# Side-chain swaps in a minibinder against a bacterial DUF35 protein

The starting design was a 93-residue minibinder modelled against a bacterial DUF35 domain-containing protein.

Target sequence: MQGKITPKPTVETAPYWEACRNHELLIQQCSTCHHFQFYPRLMCTKCTNRKMQWKRATGHGTVKSFTIVHRAISKVYQMEAPYVVALIQLEEGPTMMSNIIKCNLQAVEIGMKVKVEFETWSESMTVPQFTPV

Starting design: HVHHRNYRRRVLRRRAPNGTVYEIEFLQDEDRPDVIILVGYAFLSEDEEVGLLGPLGETSAEEFVSWINLMMAAVDGPRFTSYEELLEWFESQ

Backbone model:
């Protein structure tokens, strides 16, 4: 993939992307206050301690909110409209944005149980999506 | 060398008076400015963190605004009716 479609890996994000290539969802946990955070940073967003540990998330979560997109003109993902964009609250606490796939759109609802499923978009890019449990 | 991917990188940041931090990174097609690739964001409030890492691929500006509005709702942030309104909000600070 040549066009820099992926985010530029940083010291903070590189482990996350490597884990995605292995179909694992990593999040961070603070060693001091035990806060979980999704977006990787060098320090805890709650207590500012710099002792962050990478933890493999279970990949289970619930739909916190969602919207159905009825008109899609995205060419790169080739997604067929309509499709679901959702906020997923992970079992560990943090919220992340993703799509709900392999699902009847009428079945999607707030509180629905979901599990991560990885999609390979290129040799260099594998991304987490979510499916019904 | 000219970047003939036809994309310009943009980063929008804003800190609200209540301390909420908004950060969005995306690529915009220079030849088709309504084509956007969201590559990352982090919205951090006192009580919530909502984030995305990774490309969501090419979207319309309308679709991009819809996705940002979903995340804004999670942190009780503003809703936007257009890409231009979104830009004006970030740039007004």
């Amino acid at each position: 993939m040549q066009g820099k479609i992926t985010p530029k890996p940083t010291v903070e994000t590189a482990p996350y992307w490597e884990a995605c290539r292995n179909h694992e969802l990593l999040i961070q946990q603070c060693s001091t206050c035990h806060h979980f955070q999704f977006y990787p940073r060098l320090m805890c967003t709650k207590c500012t301690n710099r002792k962050m540990q990478w933890k493999r998330a279970t990949g289970h979560g619930t739909v916190k909110s969602f919207t159905i997109v009825h008109r899609a003109i995205s060419k790169v993902y080739q997604m067929e409209a309509p499709y679901v964009v959702a906020l997923i609250q992970l079992e560990e606490g943090p919220t992340m944005m993703s799509n709900i796939i392999k699902c009847n759109l009428q079945a999607v609802e707030i509180g629905m149980k979901v599990k991560v499923e990885f999609e390979t978009w290129s040799e260099s890019m594998t991304v987490p999506q979510f499916t019904p449990v | 060398h000219v970047h003939h991917r036809n994309y310009r990188r943009r980063v929008l940041r804003r800190r609200a008076p209540n301390g909420t931090v908004y950060e969005i990174e995306f690529l915009q097609d220079e030849d088709r400015p309504d084509v956007i690739i969201l590559v990352g964001y982090a919205f951090l409030s006192e009580d919530e963190e909502v984030g995305l890492l990774g490309p969501l691929g090419e979207t319309s500006a309308e679709e991009f605004v819809s996705w940002i509005n979903l995340m804004m709702a999670a942190v009780d942030g503003p809703r936007f009716t257009s890409y231009e309104e979104l830009l004006e909000w970030f740039e007004s600070q």

The binder's fourth strand paired with a target strand, through backbone hydrogen bonds from G51 to target T95 and M97. Nearby, binder L53 nestled among target Y16, W17, Y39 and P40. A loop then led into the binder's first helix, which lay across target Y83, V85, L87 and M97.

Every structure and outcome here was computed, and none was measured in a lab. Each candidate was made from, and compared with, the parent sequence, meaning the best design up to that point.

## 1. E49L

When E49L was introduced, predicted binding declined sharply. The glutamate had touched target Q37 and hydrogen-bonded to the backbone of target Y39. A leucine side chain cannot make that bond, which may explain why the candidate could not be placed reliably on the target.

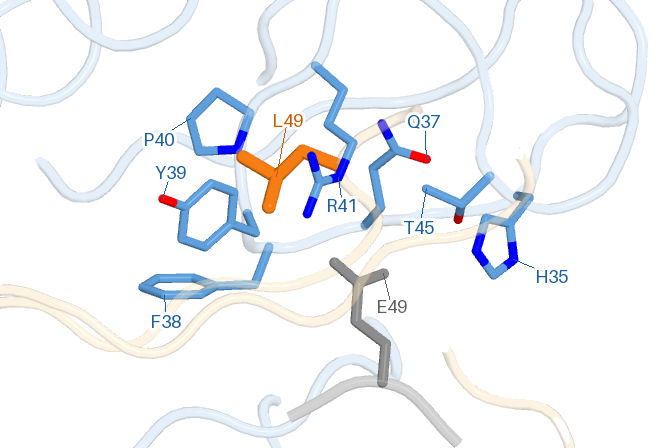
E49L overlaid on the parent's pose, with the old side chain gray, the new one orange and target residues, including Q37 and Y39, blue. The close-ups each come from a single predicted structure, whose polar contacts are dashed; the text follows the consensus of the predictions, so the two can differ.

## 2. L53K/L70R

The L53K/L70R pair seemed highly unfavorable to predicted binding, and no trustworthy complex emerged. Binder L53 had occupied the target's aromatic cluster, while L70 had covered a patch including target F66, V85 and L87. Burying charge at either site is probably costly, though the two effects were not separated.

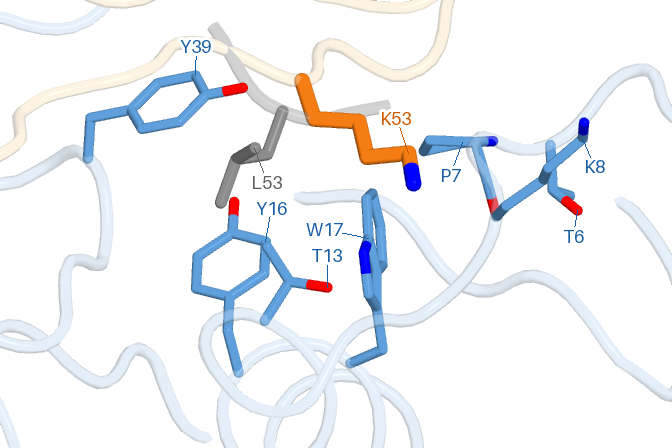
L53K overlaid on the parent's pose near target Y16, W17 and Y39.

## 3. W67V

Provided W67V was present, the binder's modelled hold tightened greatly. The tryptophan had touched target Y83, V85 and M97, and valine kept the latter two. Binder L56 gained contact with target V85, while binder V35 and E58 took over from S60 at target I73. The smaller side chain may have let the helix and its neighboring loop settle better. W67V was carried forward.

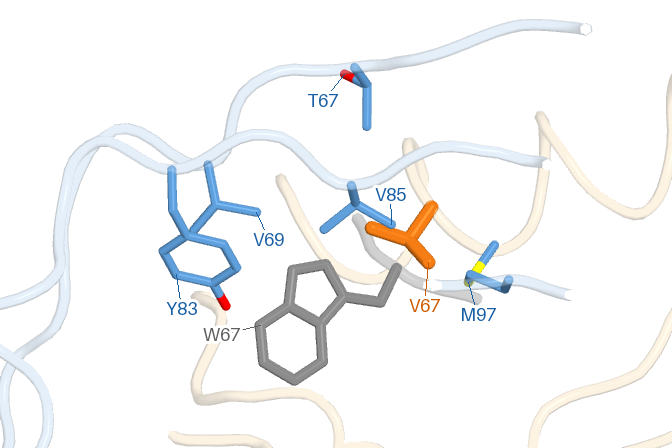
W67V beside target Y83, V85 and M97.

## 4. V50H/E58S

With V50H/E58S introduced, predicted affinity fell steeply, and the binder's position became uncertain. V50 had rested on target L87 and T95, and E58 had hydrogen-bonded to target I73, S74 and Y83. Histidine may be too large and polar for the first site, or serine too short for the second.

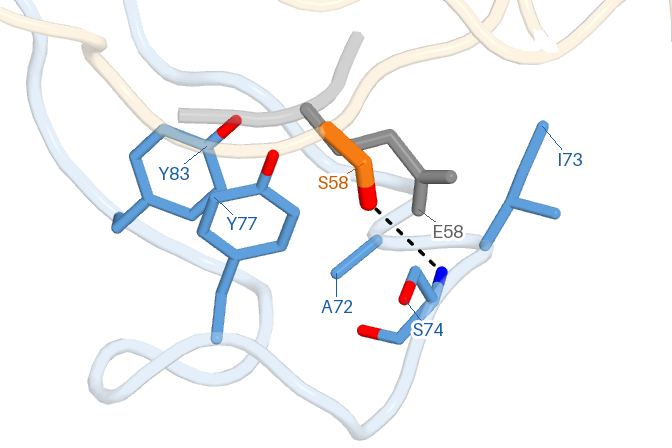
E58S near target I73, S74, Y77 and Y83.

## 5. M71L

When M71L entered the parent sequence, predicted binding declined. Both side chains reached from the helix to target M97, so the contacts did not explain the loss.

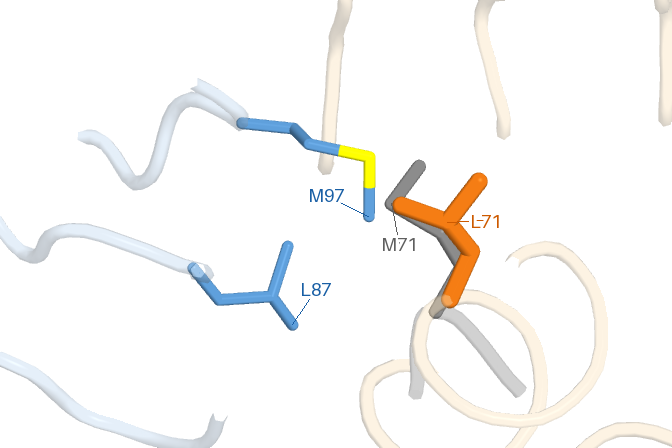
M71L beside target L87 and M97.

## 6. I37L

The I37L swap appeared inconsequential for predicted binding. Either isomer on the third strand touched target I5 and Y77, suggesting some tolerance of hydrophobic shape. New contacts elsewhere, with target T13 and V127, brought no clear benefit, and the parent sequence was kept.

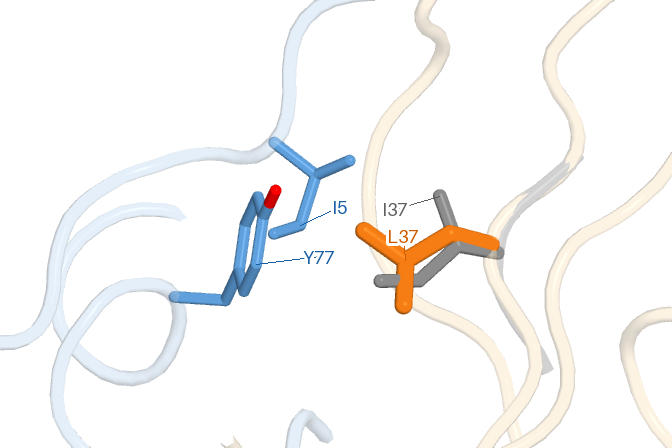
I37L beside target I5 and Y77.

## 7. I37E/L70M

Once I37E/L70M was in place, the modelled hold loosened considerably. Glutamate only grazed target I5 and Y77, where isoleucine had packed. Methionine stayed on much of leucine's patch, trading target M97 for V85 and A86. Lost hydrophobic packing at binder position 37 was a plausible cause, but neither swap was tested alone.

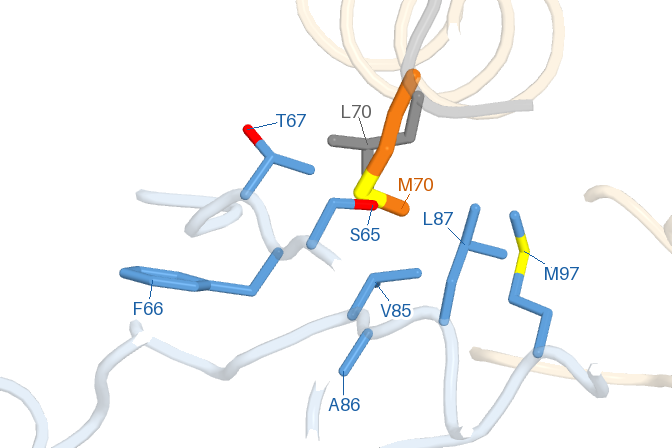
L70M among target S65, F66, V85 and L87.

## 8. E58Y/T59L

With E58Y/T59L in the binder's loop, computed affinity fell. Tyrosine lay against target I5 and Y77 without glutamate's hydrogen bonds, while leucine, like threonine, touched target V69. Binder E63 also lost its bond to target H70. The added nonpolar surface apparently failed to make up for the polar network.

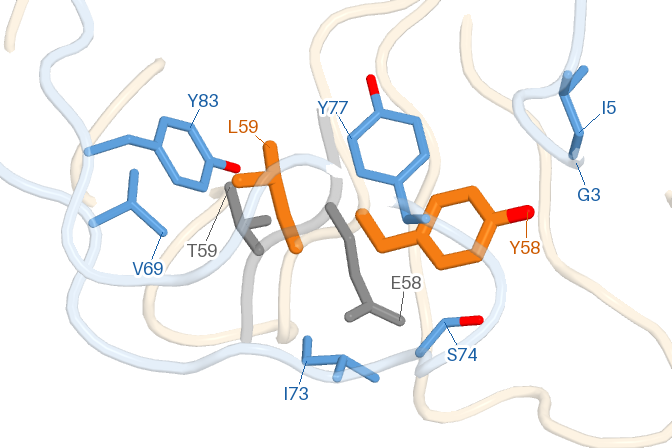
E58Y/T59L near target I5, V69, S74 and Y77.

## 9. G51K/L53V

When G51K/L53V was introduced, predicted binding dropped markedly, leaving no dependable arrangement of the chains. Lysine might crowd the place where glycine had paired with target T95 and M97. Valine, shorter than leucine, might underfill the cluster around target Y16 and W17.

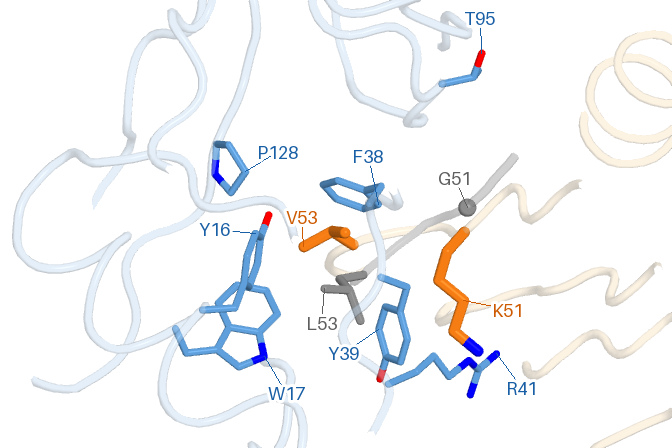
G51K/L53V near target Y16, W17, F38, Y39 and T95.

## 10. L52V/L53H

The L52V/L53H pair looked unfavorable to modelled binding. Valine still touched target M97, and histidine kept leucine's partners in the aromatic cluster. However, binder G51 lost its backbone bond to target T95, and other packing on target V85 and M97 thinned. The pair may have disturbed how the strand was seated.

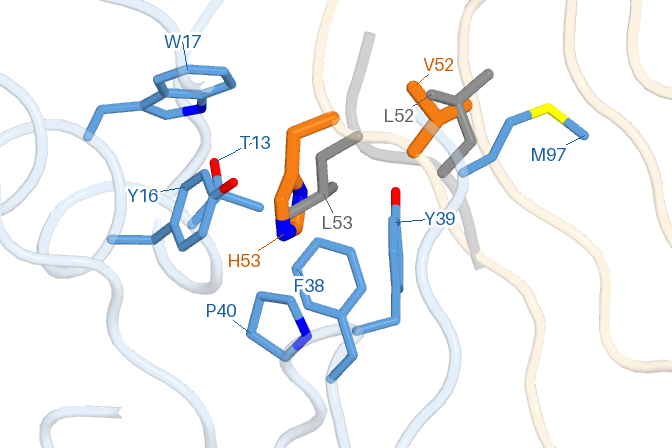
L52V/L53H beside target Y16, W17, Y39 and M97.

## 11. T59I

With T59I present, the binder's predicted grip loosened greatly. Threonine had rested on target V69, whereas isoleucine merely brushed V69, I73 and Y83. Next door, binder E58 lost hydrogen bonds to target I73, S74 and Y83, suggesting that the larger, nonpolar side chain displaced the loop.

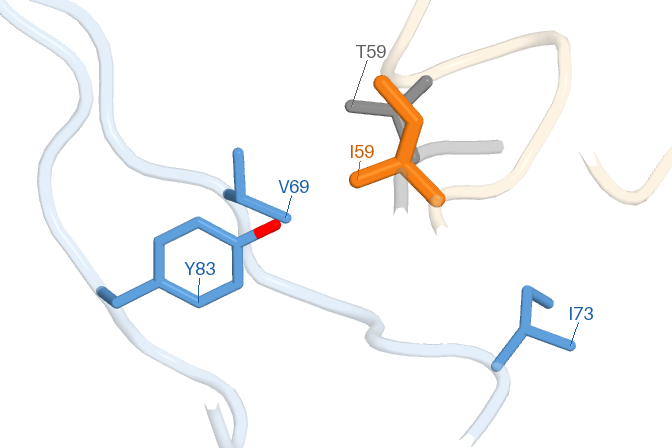
T59I near target V69, I73 and Y83.

## 12. Y7Q/E49V

With Y7Q/E49V introduced, expected affinity fell far below the parent's. Glutamine scarcely reached target I5, against which tyrosine had packed. Valine touched target T45 but lacked glutamate's bond to the target Y39 backbone. This echoed E49L, although Y7Q may have contributed.

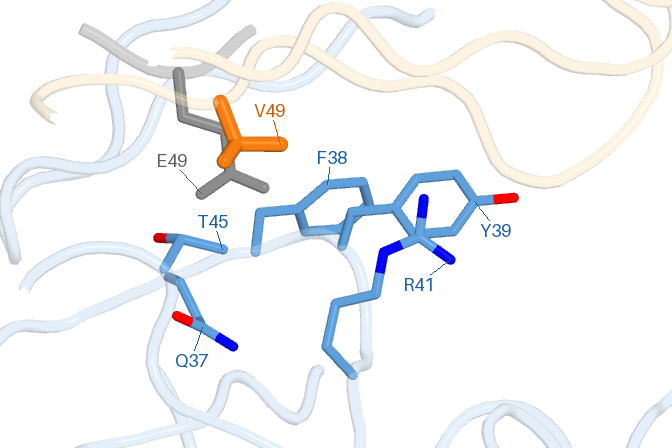
E49V near target Q37, Y39 and T45.

## 13. E63L

When E63L was placed in the helix, predicted binding declined severely, and no convincing docking was found. Glutamate had both touched target V69 and hydrogen-bonded to the target H70 backbone. Leucine could offer only packing, so the polar link probably mattered.

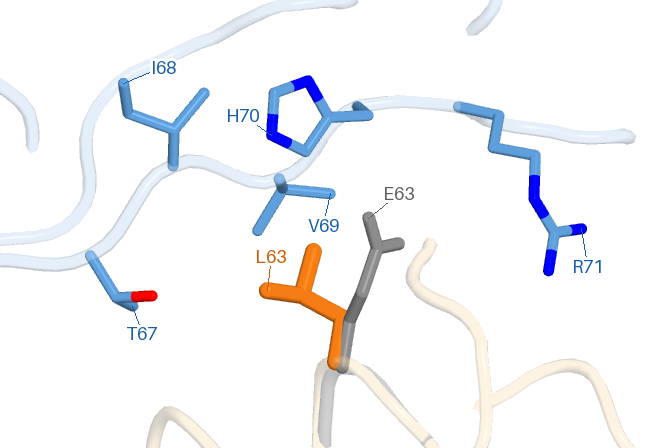
E63L overlaid on the parent's pose near target V69, H70 and R71.

## 14. Y41A/L44E

The Y41A/L44E pair seemed favorable to predicted binding. Alanine gave up tyrosine's contact with target M97 and only skimmed target Y39. Binder position 44 exchanged packing on target T45 for a salt bridge with target R41. Charge pairing, reduced bulk or both could have helped, and both swaps were carried forward.

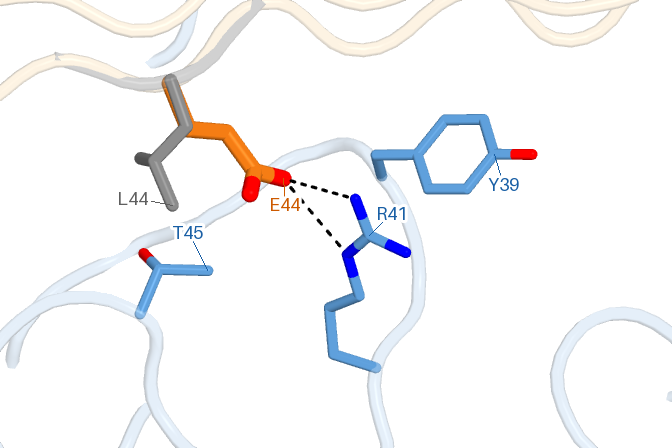
L44E beside target Y39, R41 and T45.

## 15. E48A

Once E48A was present, the modelled hold stayed about the same. The salt bridge to target K64 vanished, and alanine found no lasting partner. That bridge apparently added little, as is common where water competes for charges. The swap was not retained.

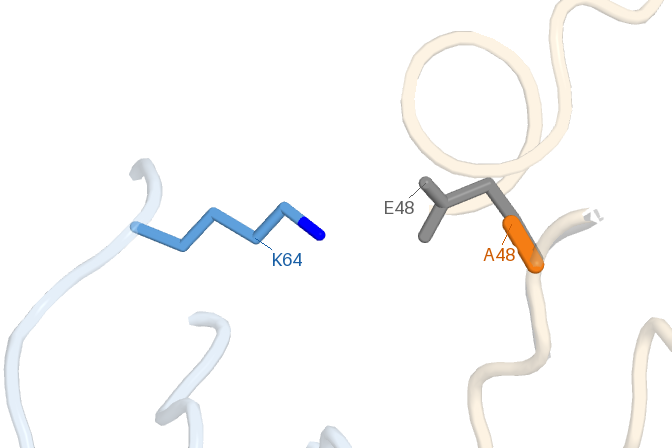
E48A beside target K64.

## 16. E44R/M71L

With E44R/M71L introduced, computed affinity held steady, and the parent sequence stood. Arginine lost glutamate's bridge to target R41 and leaned on target T45, while leucine kept methionine's contact with target M97. The bridge thus looked dispensable. M71L alone had hurt an earlier parent, so either arginine compensated or the changed background softened its cost.

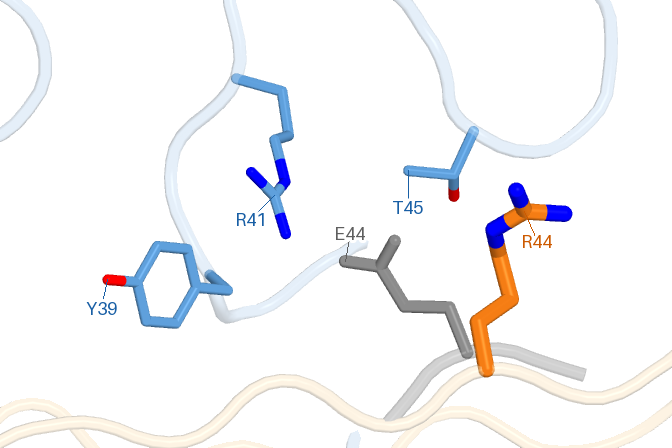
E44R near target Y39, R41 and T45.

## 17. R32D/G51D

When R32D/G51D was introduced, predicted binding was about unchanged, and neither swap was kept. Binder D32 lost arginine's hydrogen bond and most of its contact with target I73. Binder D51 preserved the strand pairing and added packing on target F38 and Y39. Glycine was therefore not essential in the model, though opposing effects may have cancelled.

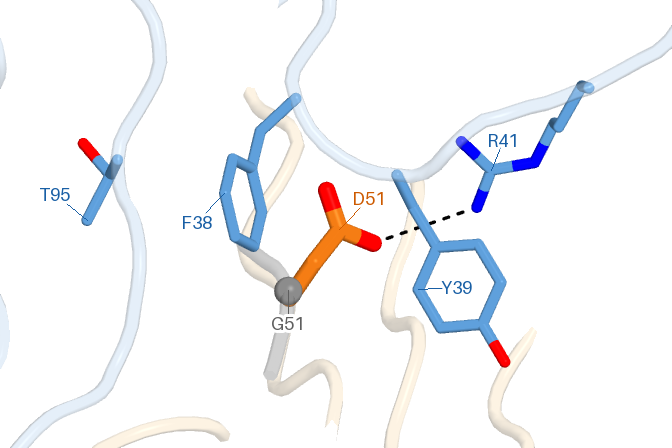
G51D beside target F38, Y39, R41 and T95.

## The resulting design and what the target favors

The best design was candidate 14, carrying Y41A/L44E/W67V. It was predicted to bind far better than the start, with a confidently modelled interface.

Final sequence: HVHHRNYRRRVLRRRAPNGTVYEIEFLQDEDRPDVIILVGAAFESEDEEVGLLGPLGETSAEEFVSVINLMMAAVDGPRFTSYEELLEWFESQ

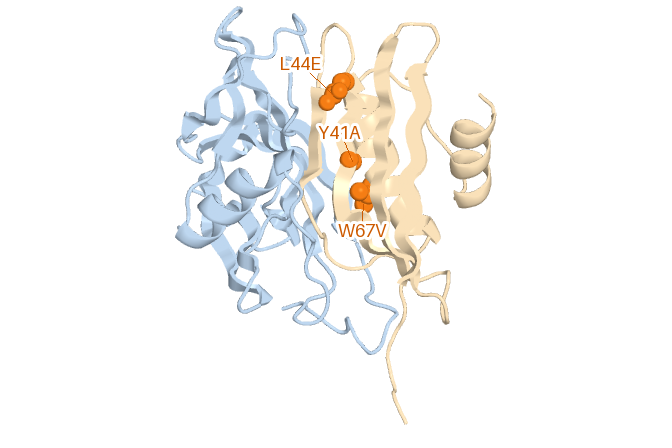
The final complex, with the target pale blue, the binder pale orange and the Y41A/L44E/W67V side chains as orange spheres.

The predictions favored a binder strand paired through position 51 with target T95 and M97, surrounded by hydrophobic side chains. These included L53 in the aromatic cluster, V50 and L70 near target L87, and isoleucine or leucine at 37 against target I5. In the binder's helix, compact valine suited position 67 far better than tryptophan, and methionine was the safer choice at 71.

They also favored keeping binder E49, E58 and E63 for their hydrogen bonds, along with threonine at 59, whereas the salt bridges from positions 44 and 48 appeared optional. The swaps to avoid were hydrophobic replacements at 49, 59 and 63. Paired swaps also argued, less directly, against replacing E58 or putting charged or polar side chains at 37, 50, 53 and 70.